The target is a nucleotidyltransferase domain-containing protein from Coriobacteriia: MENTGIKQSVLESIVECARRHGLARVVLFGSRARGSHRPKSDIDLALAGGDQTRFVLDLEEEAPTLLRFDFVNLDGPASPELLARIQTDGKVLYEEAR

The starting antibody Fv, with heavy (H:) and light (L:) chains each numbered sequentially: VH: EVQLQQSGPGLVKPSQTLSLTCAISGDSVSSSNVFWNWIRQSPSRGLEWLGRTVYLSQWLNDYAVSVKSRITINPDTSKNQFSLQLNSVTPEDTAVYYCARKEKPYSSGRPKSETDVWGQGTMVTVSS VL: QAVVTQPASVSGSPGQSITISCTGTSSDVGSMDRASWYQQHPGKAPKLIIYEVSKRPSGISYRFSGSKSGNTASLTISGLQAEDEANYYCSSGPSLSSFGGGTKVTVL

Folding the sequences together gives this model.
């Protein structure tokens, strides 16, 4: 997770929240995944499986950061361009043990 | 200073809809990073969270599993309030109902006393 | 959401210190690293007195302190006073969705 500019405490919140709500995978993408972010850049997360609505709401309330999150639902319709960027640049933050 | 003013009837008959309103002063219901909650309290259940609404580029709602099939929480930006509707009530829904404002802990540098504001509570009795 | 356990009651004499424990269940609860504590007097809404384990909101007496060890958070009230007689609720995190069952504090 180096060169993302995301504090360890925030990464831990993402992982704990993903586990709590049964997500299959959480992938960081966008400028923070590429290392081209600015200090206030959003944290872009692609989500698969689980109760994504509860994950989003709990993460937004609990994560110790002033940064914004942007979310993409990988189980829903997503443009081929976006999926390609996630595959190219993405860093897996959480994946269930199955 | 943020204040929450509750209103609504204190007596509701079984099978009817419980409806409460929480009016907001000193803040906007559409403020980002602010969660608007309903909680109830009874001797048998203690403090029981019912649900929340928040504006995160769109309105999102989250409801407790125990009431999910019967509950609706609605923001009203024109009146600067948010409401609770609980359908098909029974005597087990008798409780004191609270609205509460919860700001994301790290969303501002303001004193923490401004991040956890509660309404005064409304006693609702469900009885024939 | 996380399930936490607290004792039903604790008592103490004026001037003494008391401690209320709050333990997350070991099977699937979140850590107590962000534990919060609320005070509730009869007929009033709960009031946040401790957040993030040990931090006090503005206006909360220094007599209230919080700590944790492992998956147990503790609220300590020093210099116990009559107005401290109330119910105290813990939560494993900052959200309002995870309250414990409450602890009645009695001042003898």
């Amino acid at each position: 997770m180096e060169n993302t500019g995301i504090k360890q405490s925030v990464l831990e919140s993402i992982v704990e929240c993903a586990r709590r709500h049964g997500l299959a995978r959480v992938v960081l993408f966008g400028s923070r995944a590429r290392g081209s972010h600015r200090p206030k850049s959003d944290i872009d997360l692609a989500l698969a499986g689980g109760d994504q609505t509860r994950f989003v709401l709990d993460l937004e309330e609990e994560a110790p950061t002033l940064l914004r999150f942007d979310f993409v639902n990988l189980d829903g319709p997503a443009s081929p361009e976006l999926l390609a960027r996630i595959q190219t640049d993405g860093k897996v933050l959480y994946e269930e043990a199955r | 200073e943020v204040q929450l003013q509750q209103s609504g009837p204190g007596l509701v008959k079984p099978s009817q809809t419980l409806s409460l309103t929480c009016a907001i002063s000193g803040d906007s219901v559409s403020s980002s990073n602010v969660f608007w909650n309903w909680i109830r309290q009874s001797p048998s259940r203690g403090l029981e969270w019912l649900g929340r609404t928040v504006y995160l580029s769109q309105w999102l709602n989250d409801y407790a599993v125990s009431v999910k099939s019967r509950i609706t929480i609605n923001p009203d930006t024109s009146k600067n309030q948010f409401s609770l509707q609980l359908n098909s009530v029974t005597p087990e829904d008798t409780a004191v109902y609270y609205c509460a404002r919860k700001e994301k802990p790290y969303s501002s540098g303001r004193p923490k006393s401004e991040t956890d504001v509660w309404g005064q509570g409304t006693m609702v009795t469900v009885s024939s | 959401q996380a399930v936490v356990t607290q004792p039903a009651s604790v008592s103490g004499s004026p001037g003494q210190s008391i401690t209320i424990s709050c333990t997350g269940t070991s099977s699937d609860v979140g850590s107590m690293d962000r534990a919060s504590w609320y005070q509730q007097h009869p007929g009033k809404a709960p009031k946040l007195i401790i957040y993030e384990v040990s931090k006090r909101p503005s206006g909360i007496s220094y007599r209230f302190s919080g700590s944790k060890s492992g998956n147990t958070a503790s609220l300590t009230i020093s210099g116990l006073q009559a107005e401290d007689e109330a119910n105290y609720y813990c939560s494993s995190g900052p959200s309002l969705s995870s309250f414990g069952g409450g602890t009645k504090v009695t001042v003898l």

All structures and mutation effects described here come from a computational model rather than from measurement.

The first candidate is H:F35→L, in CDR-H1. Its predicted affinity for the target decreases. Phenylalanine lies against target E60 and E61, whereas leucine keeps only E61. H:V54 picks up contact with target L57, but this apparently does not make up for the broad aromatic face. The starting design remains the parent sequence, on which the next candidate is built.

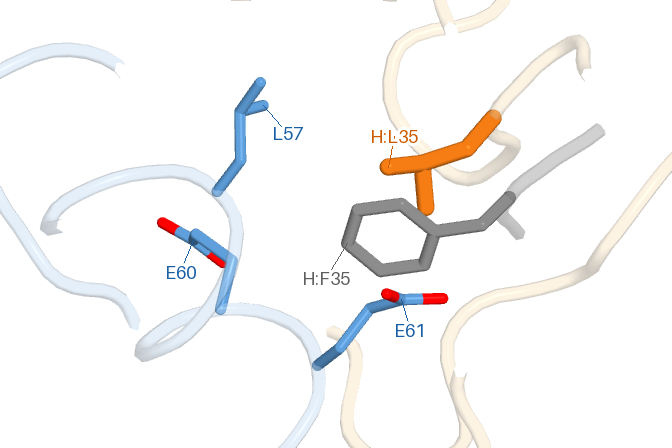
H:F35→L beside target L57, E60 and E61, with the old side chain gray, the new one orange and target residues blue. The close-ups each come from a single predicted structure, whose polar contacts are dashed; the text counts only contacts that most of the models share.

Next comes H:R52→F + H:N61→T, both in CDR-H2. Modelled engagement of the target wanes sharply. In the parent sequence, H:R52 rests on target L57 and forms salt bridges with D58 and E61, while H:N61 only grazes the surface. The variant cannot be placed reliably. Losing a positive charge beside these acids is the likely cause, though the mutations are not tested separately.

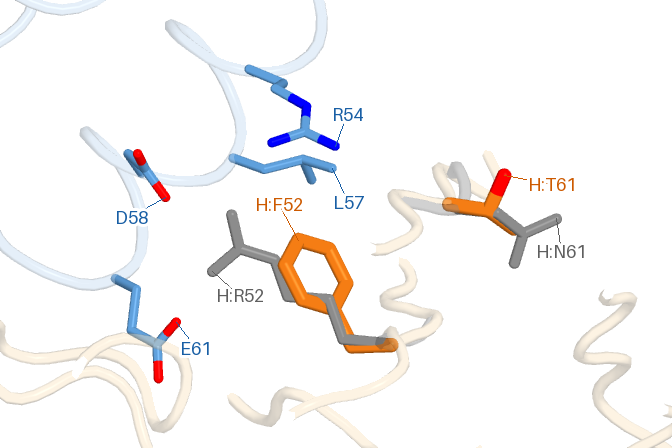
H:R52→F + H:N61→T overlaid on the parent pose, near target R54, L57, D58 and E61.

By the model's reckoning, H:S107→E in CDR-H3 binds about as well as the parent sequence. Serine just brushes target L66. Glutamate packs against and hydrogen-bonds to target T65, and adds a backbone hydrogen bond with target K7. The cost of stripping water from a carboxylate may offset these gains, and the mutation is not kept.

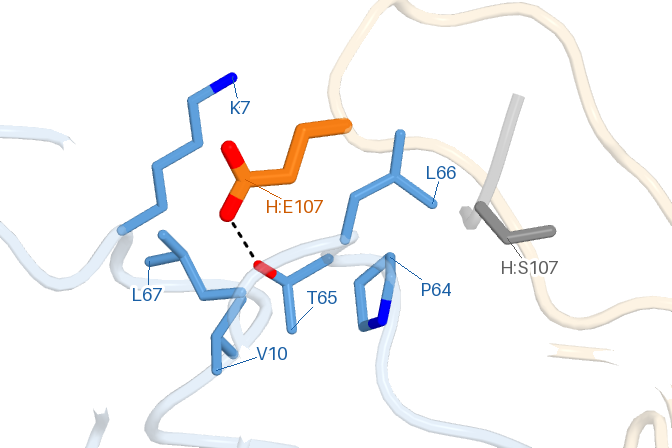
H:S107→E near target K7, T65 and L66, with the parent overlaid on the new pose.

Candidate H:L56→Y, in CDR-H2, is predicted to be affinity-lowering. Leucine sits against target E60, but with tyrosine the binding arrangement becomes uncertain. A larger, rigid ring may not fit the same space.

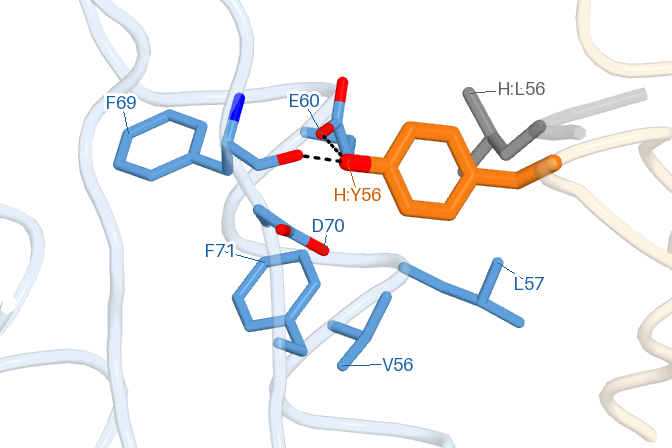
H:L56→Y among target V56, L57, E60 and F69.

With H:L56→F at the same position, predicted affinity falls steeply. Again, no dependable pose replaces leucine's contact with target E60. Since phenylalanine lacks tyrosine's hydroxyl, the shared ring is the more plausible problem. Leucine stays.

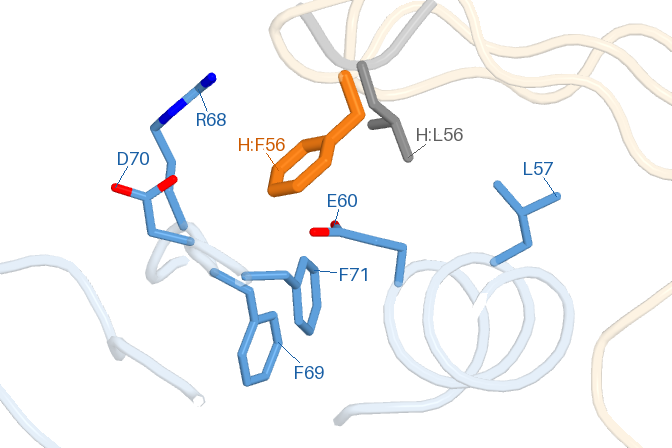
H:L56→F among target L57, E60, R68 and F69.

Pairing H:V54→W + L:S95→Y alters CDR-H2 and CDR-L3, and computed engagement drops greatly. The valine lightly touches target L57, and the serine lies against target E61. With large aromatics at both sites, the model finds no convincing complex, perhaps because either or both crowd the target helix.

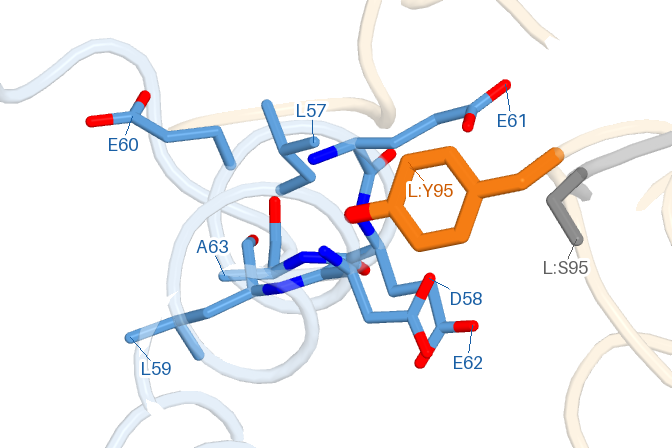
L:S95→Y overlaid on the parent pose, beside target residues L57 to A63.

The model rates L:S97→K, in CDR-L3, a stronger binder than the parent sequence. Serine has no consistent partner, whereas lysine forms a salt bridge with target D58. Its length and positive charge seem to put an idle position to use against this acidic helix. The mutation is carried forward.

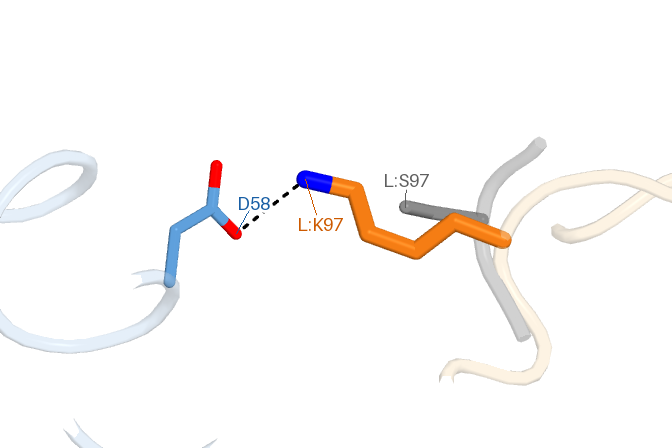
L:S97→K and target D58.

Candidate H:K104→A + L:K97→R, spanning both CDR3 loops, is computed to be affinity-lowering. Alanine gives up the packing and salt bridge of H:K104 with target E60. Arginine preserves the bridge to target D58 but brings its charge close to target R20. Either change could hurt, and both lysines stay.

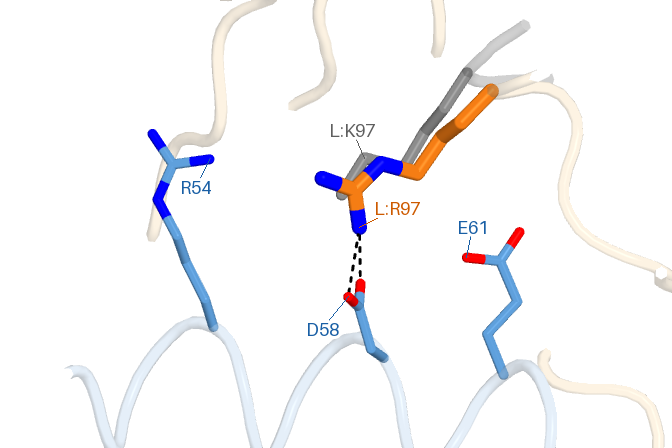
L:K97→R near target R54, D58 and E61.

For H:F35→Y + L:S95→M, expected affinity decreases greatly. In the parent sequence, H:F35 covers target E60 and E61, and L:S95 hydrogen-bonds to that same E61. Tyrosine adds a hydroxyl to a packed ring, while methionine replaces a small hydrogen-bond donor with a longer, greasy chain. No reliable pose emerges to suggest which matters more.

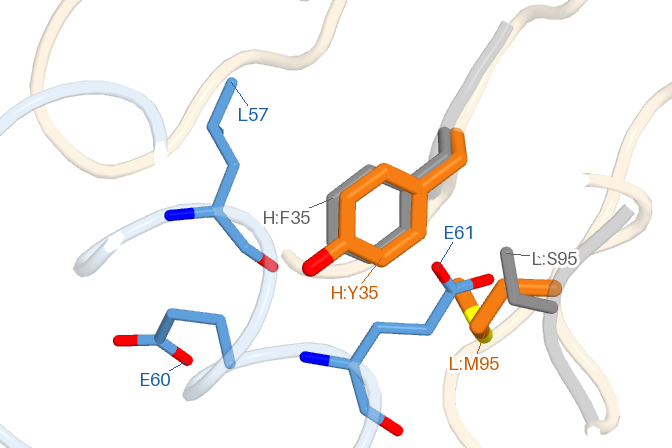
H:F35→Y + L:S95→M overlaid on the parent pose, with target L57, E60 and E61.

Modelled engagement by H:S107→A + L:L96→D, again in the CDR3 loops, wanes. Alanine skims target L66 just as serine does. Aspartate loses leucine's faint contact with target E61, although L:S95 gains a hydrogen bond to target E62. An added negative charge near these glutamates may be unfavorable, but its effect is not isolated.

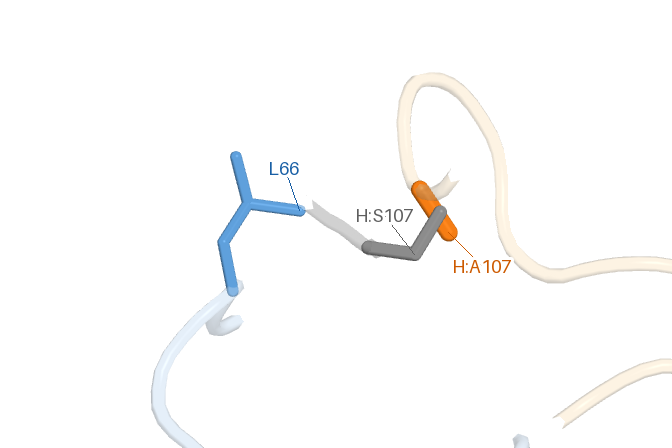
H:S107→A beside target L66.

By the model's reckoning, H:K104→H is a far weaker binder than the parent sequence. Lysine lies along target E60 and pairs with its charge, whereas the histidine variant has no trustworthy placement. Histidine is shorter and mostly neutral, so this result, in line with the earlier alanine pair, suggests a need for a long, positive side chain.

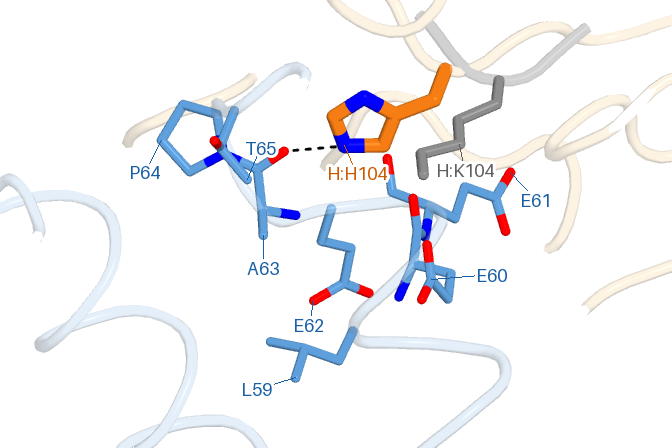
H:K104→H beside target residues L59 to T65.

Candidate H:S108→P + H:G109→S, in CDR-H3, is predicted to be affinity-enhancing. The contacts do not explain why: H:108 still only grazes target L66, and H:109 still has no stable partner. Adding proline and removing glycine may stiffen the loop in a useful shape. Both mutations join the parent sequence.

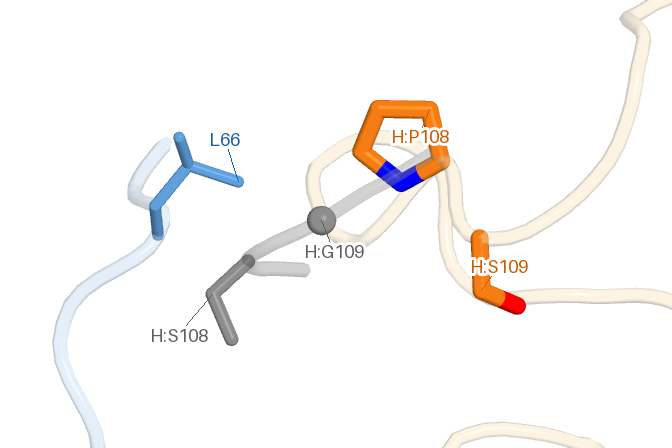
H:S108→P + H:G109→S near target L66, with the parent overlaid on the new pose.

With H:P105→V in the same loop, predicted affinity is roughly maintained. Proline hardly meets target E61. Valine, which has the amide hydrogen that proline lacks, makes a backbone-to-backbone hydrogen bond with that residue and leans on target E62. Greater loop flexibility might cancel the benefit, and the parent sequence keeps proline.

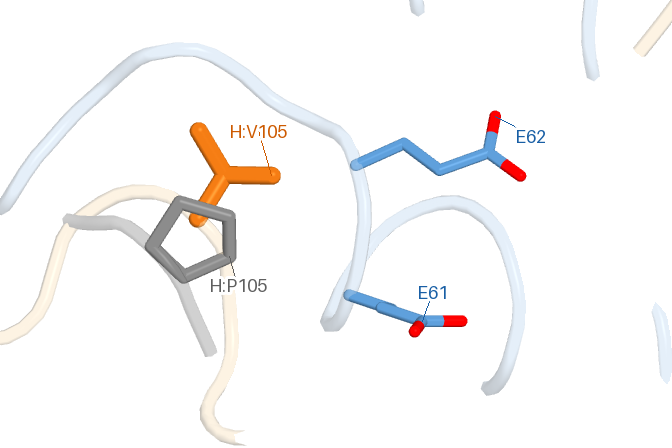
H:P105→V beside target E61 and E62.

Computed engagement by H:L60→R + L:R34→H, in CDR-H2 and CDR-L1, weakens. The new arginine retains contact with target L57 and extends to target V56. Histidine, however, loses the hydrogen bond from L:R34 to the backbone of target E62, and H:Y106 comes away from target L66. These losses may outweigh the added packing, though neither mutation can be blamed alone.

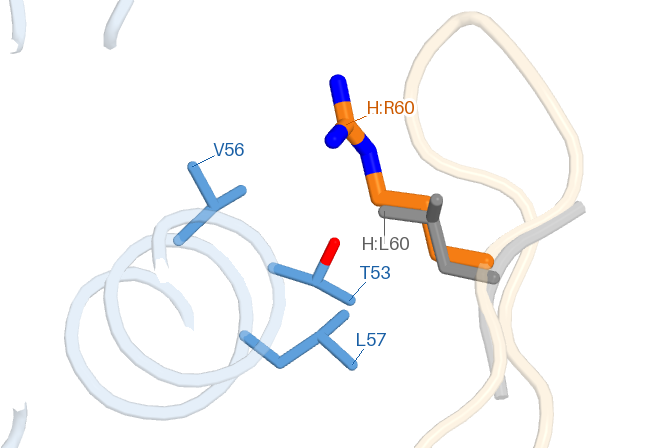
H:L60→R near target T53, V56 and L57.

The model ranks H:V54→A + H:E103→T, in CDR-H2 and CDR-H3, as a stronger binder than the parent sequence. Neither site has substantial target contact before or after, but their surroundings shift. H:F35 and H:L56 now pack against target L57, which H:D62 releases, and H:L60 reaches target T53. A smaller H:54 may let the chains settle closer, and a neutral H:103 may ease repulsion from the acidic surface. The mutations are kept together.

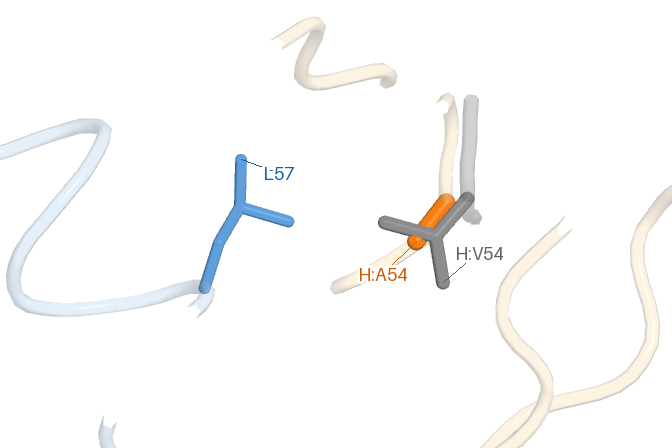
H:V54→A beside target L57.

Candidate H:P105→V + L:S95→T is predicted to be affinity-preserving. This time valine finds no lasting contact, while threonine extends serine's packing from target E61 to E62. H:K104 trades its salt bridge with target E60 for packing on target E61 and hydrogen bonds to the backbone of target A63 and T65. The exchange appears about even, and neither mutation is adopted.

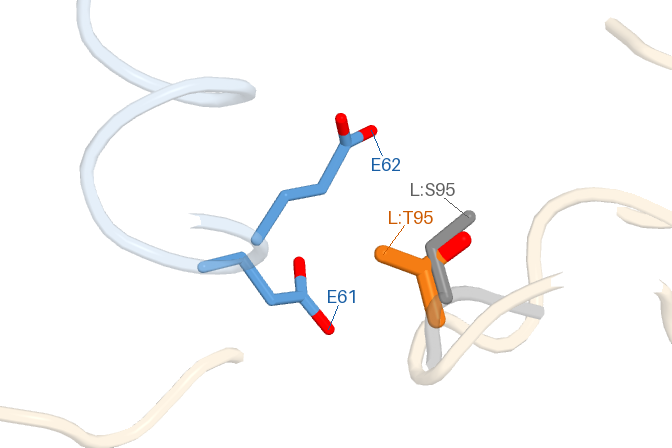
L:S95→T beside target E61 and E62.

The best design carries H:V54→A + H:E103→T + H:S108→P + H:G109→S + L:S97→K. Its interface is modelled with confidence, and it is predicted to bind far better than the start.

Its sequence is: VH: EVQLQQSGPGLVKPSQTLSLTCAISGDSVSSSNVFWNWIRQSPSRGLEWLGRTAYLSQWLNDYAVSVKSRITINPDTSKNQFSLQLNSVTPEDTAVYYCARKTKPYSPSRPKSETDVWGQGTMVTVSS VL: QAVVTQPASVSGSPGQSITISCTGTSSDVGSMDRASWYQQHPGKAPKLIIYEVSKRPSGISYRFSGSKSGNTASLTISGLQAEDEANYYCSSGPSLKSFGGGTKVTVL

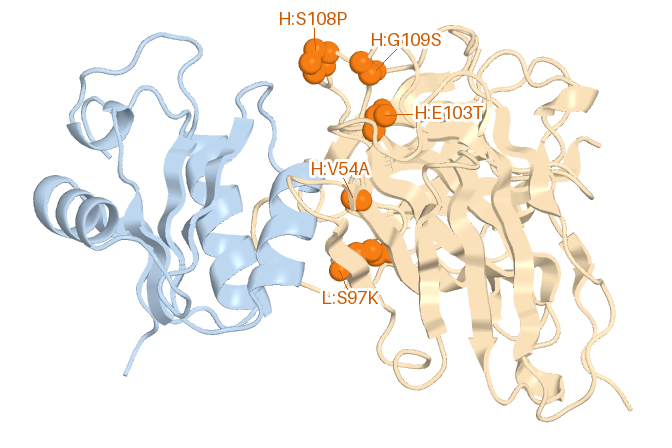
The final complex, with the target pale blue, the binder pale orange and side chains that differ from the start as orange spheres.

Against this target, the predictions favor long, positive side chains facing the acidic helix: H:R52 at target D58 and E61, H:K104 at target E60, and L:K97 at target D58. L:R34 adds a hydrogen bond to the backbone of target E62, while the framework acid H:D62 pairs with target R54.

Around these charges, they favor closely fitted hydrophobic packing. Phenylalanine at H:35 and leucines at H:56 and H:60 cover target L57 and its neighbors, and H:Y106 lies on the target loop from P64 to L66. A small hydroxyl residue, serine or threonine, suits L:95 beside target E61. Positions with little direct contact matter too, with H:P108 and H:S109 favored as one pair and H:A54 and H:T103 as another.

The predictions argue against aromatic rings at H:56, leucine at H:35 and histidine at H:104. Less certainly, since the evidence comes from paired mutations, they discourage removing the arginines at H:52 and L:34, adding bulk at H:54 or L:95, and placing an acid at L:96. Extra contacts alone, as at H:105 and H:107, need not raise predicted affinity.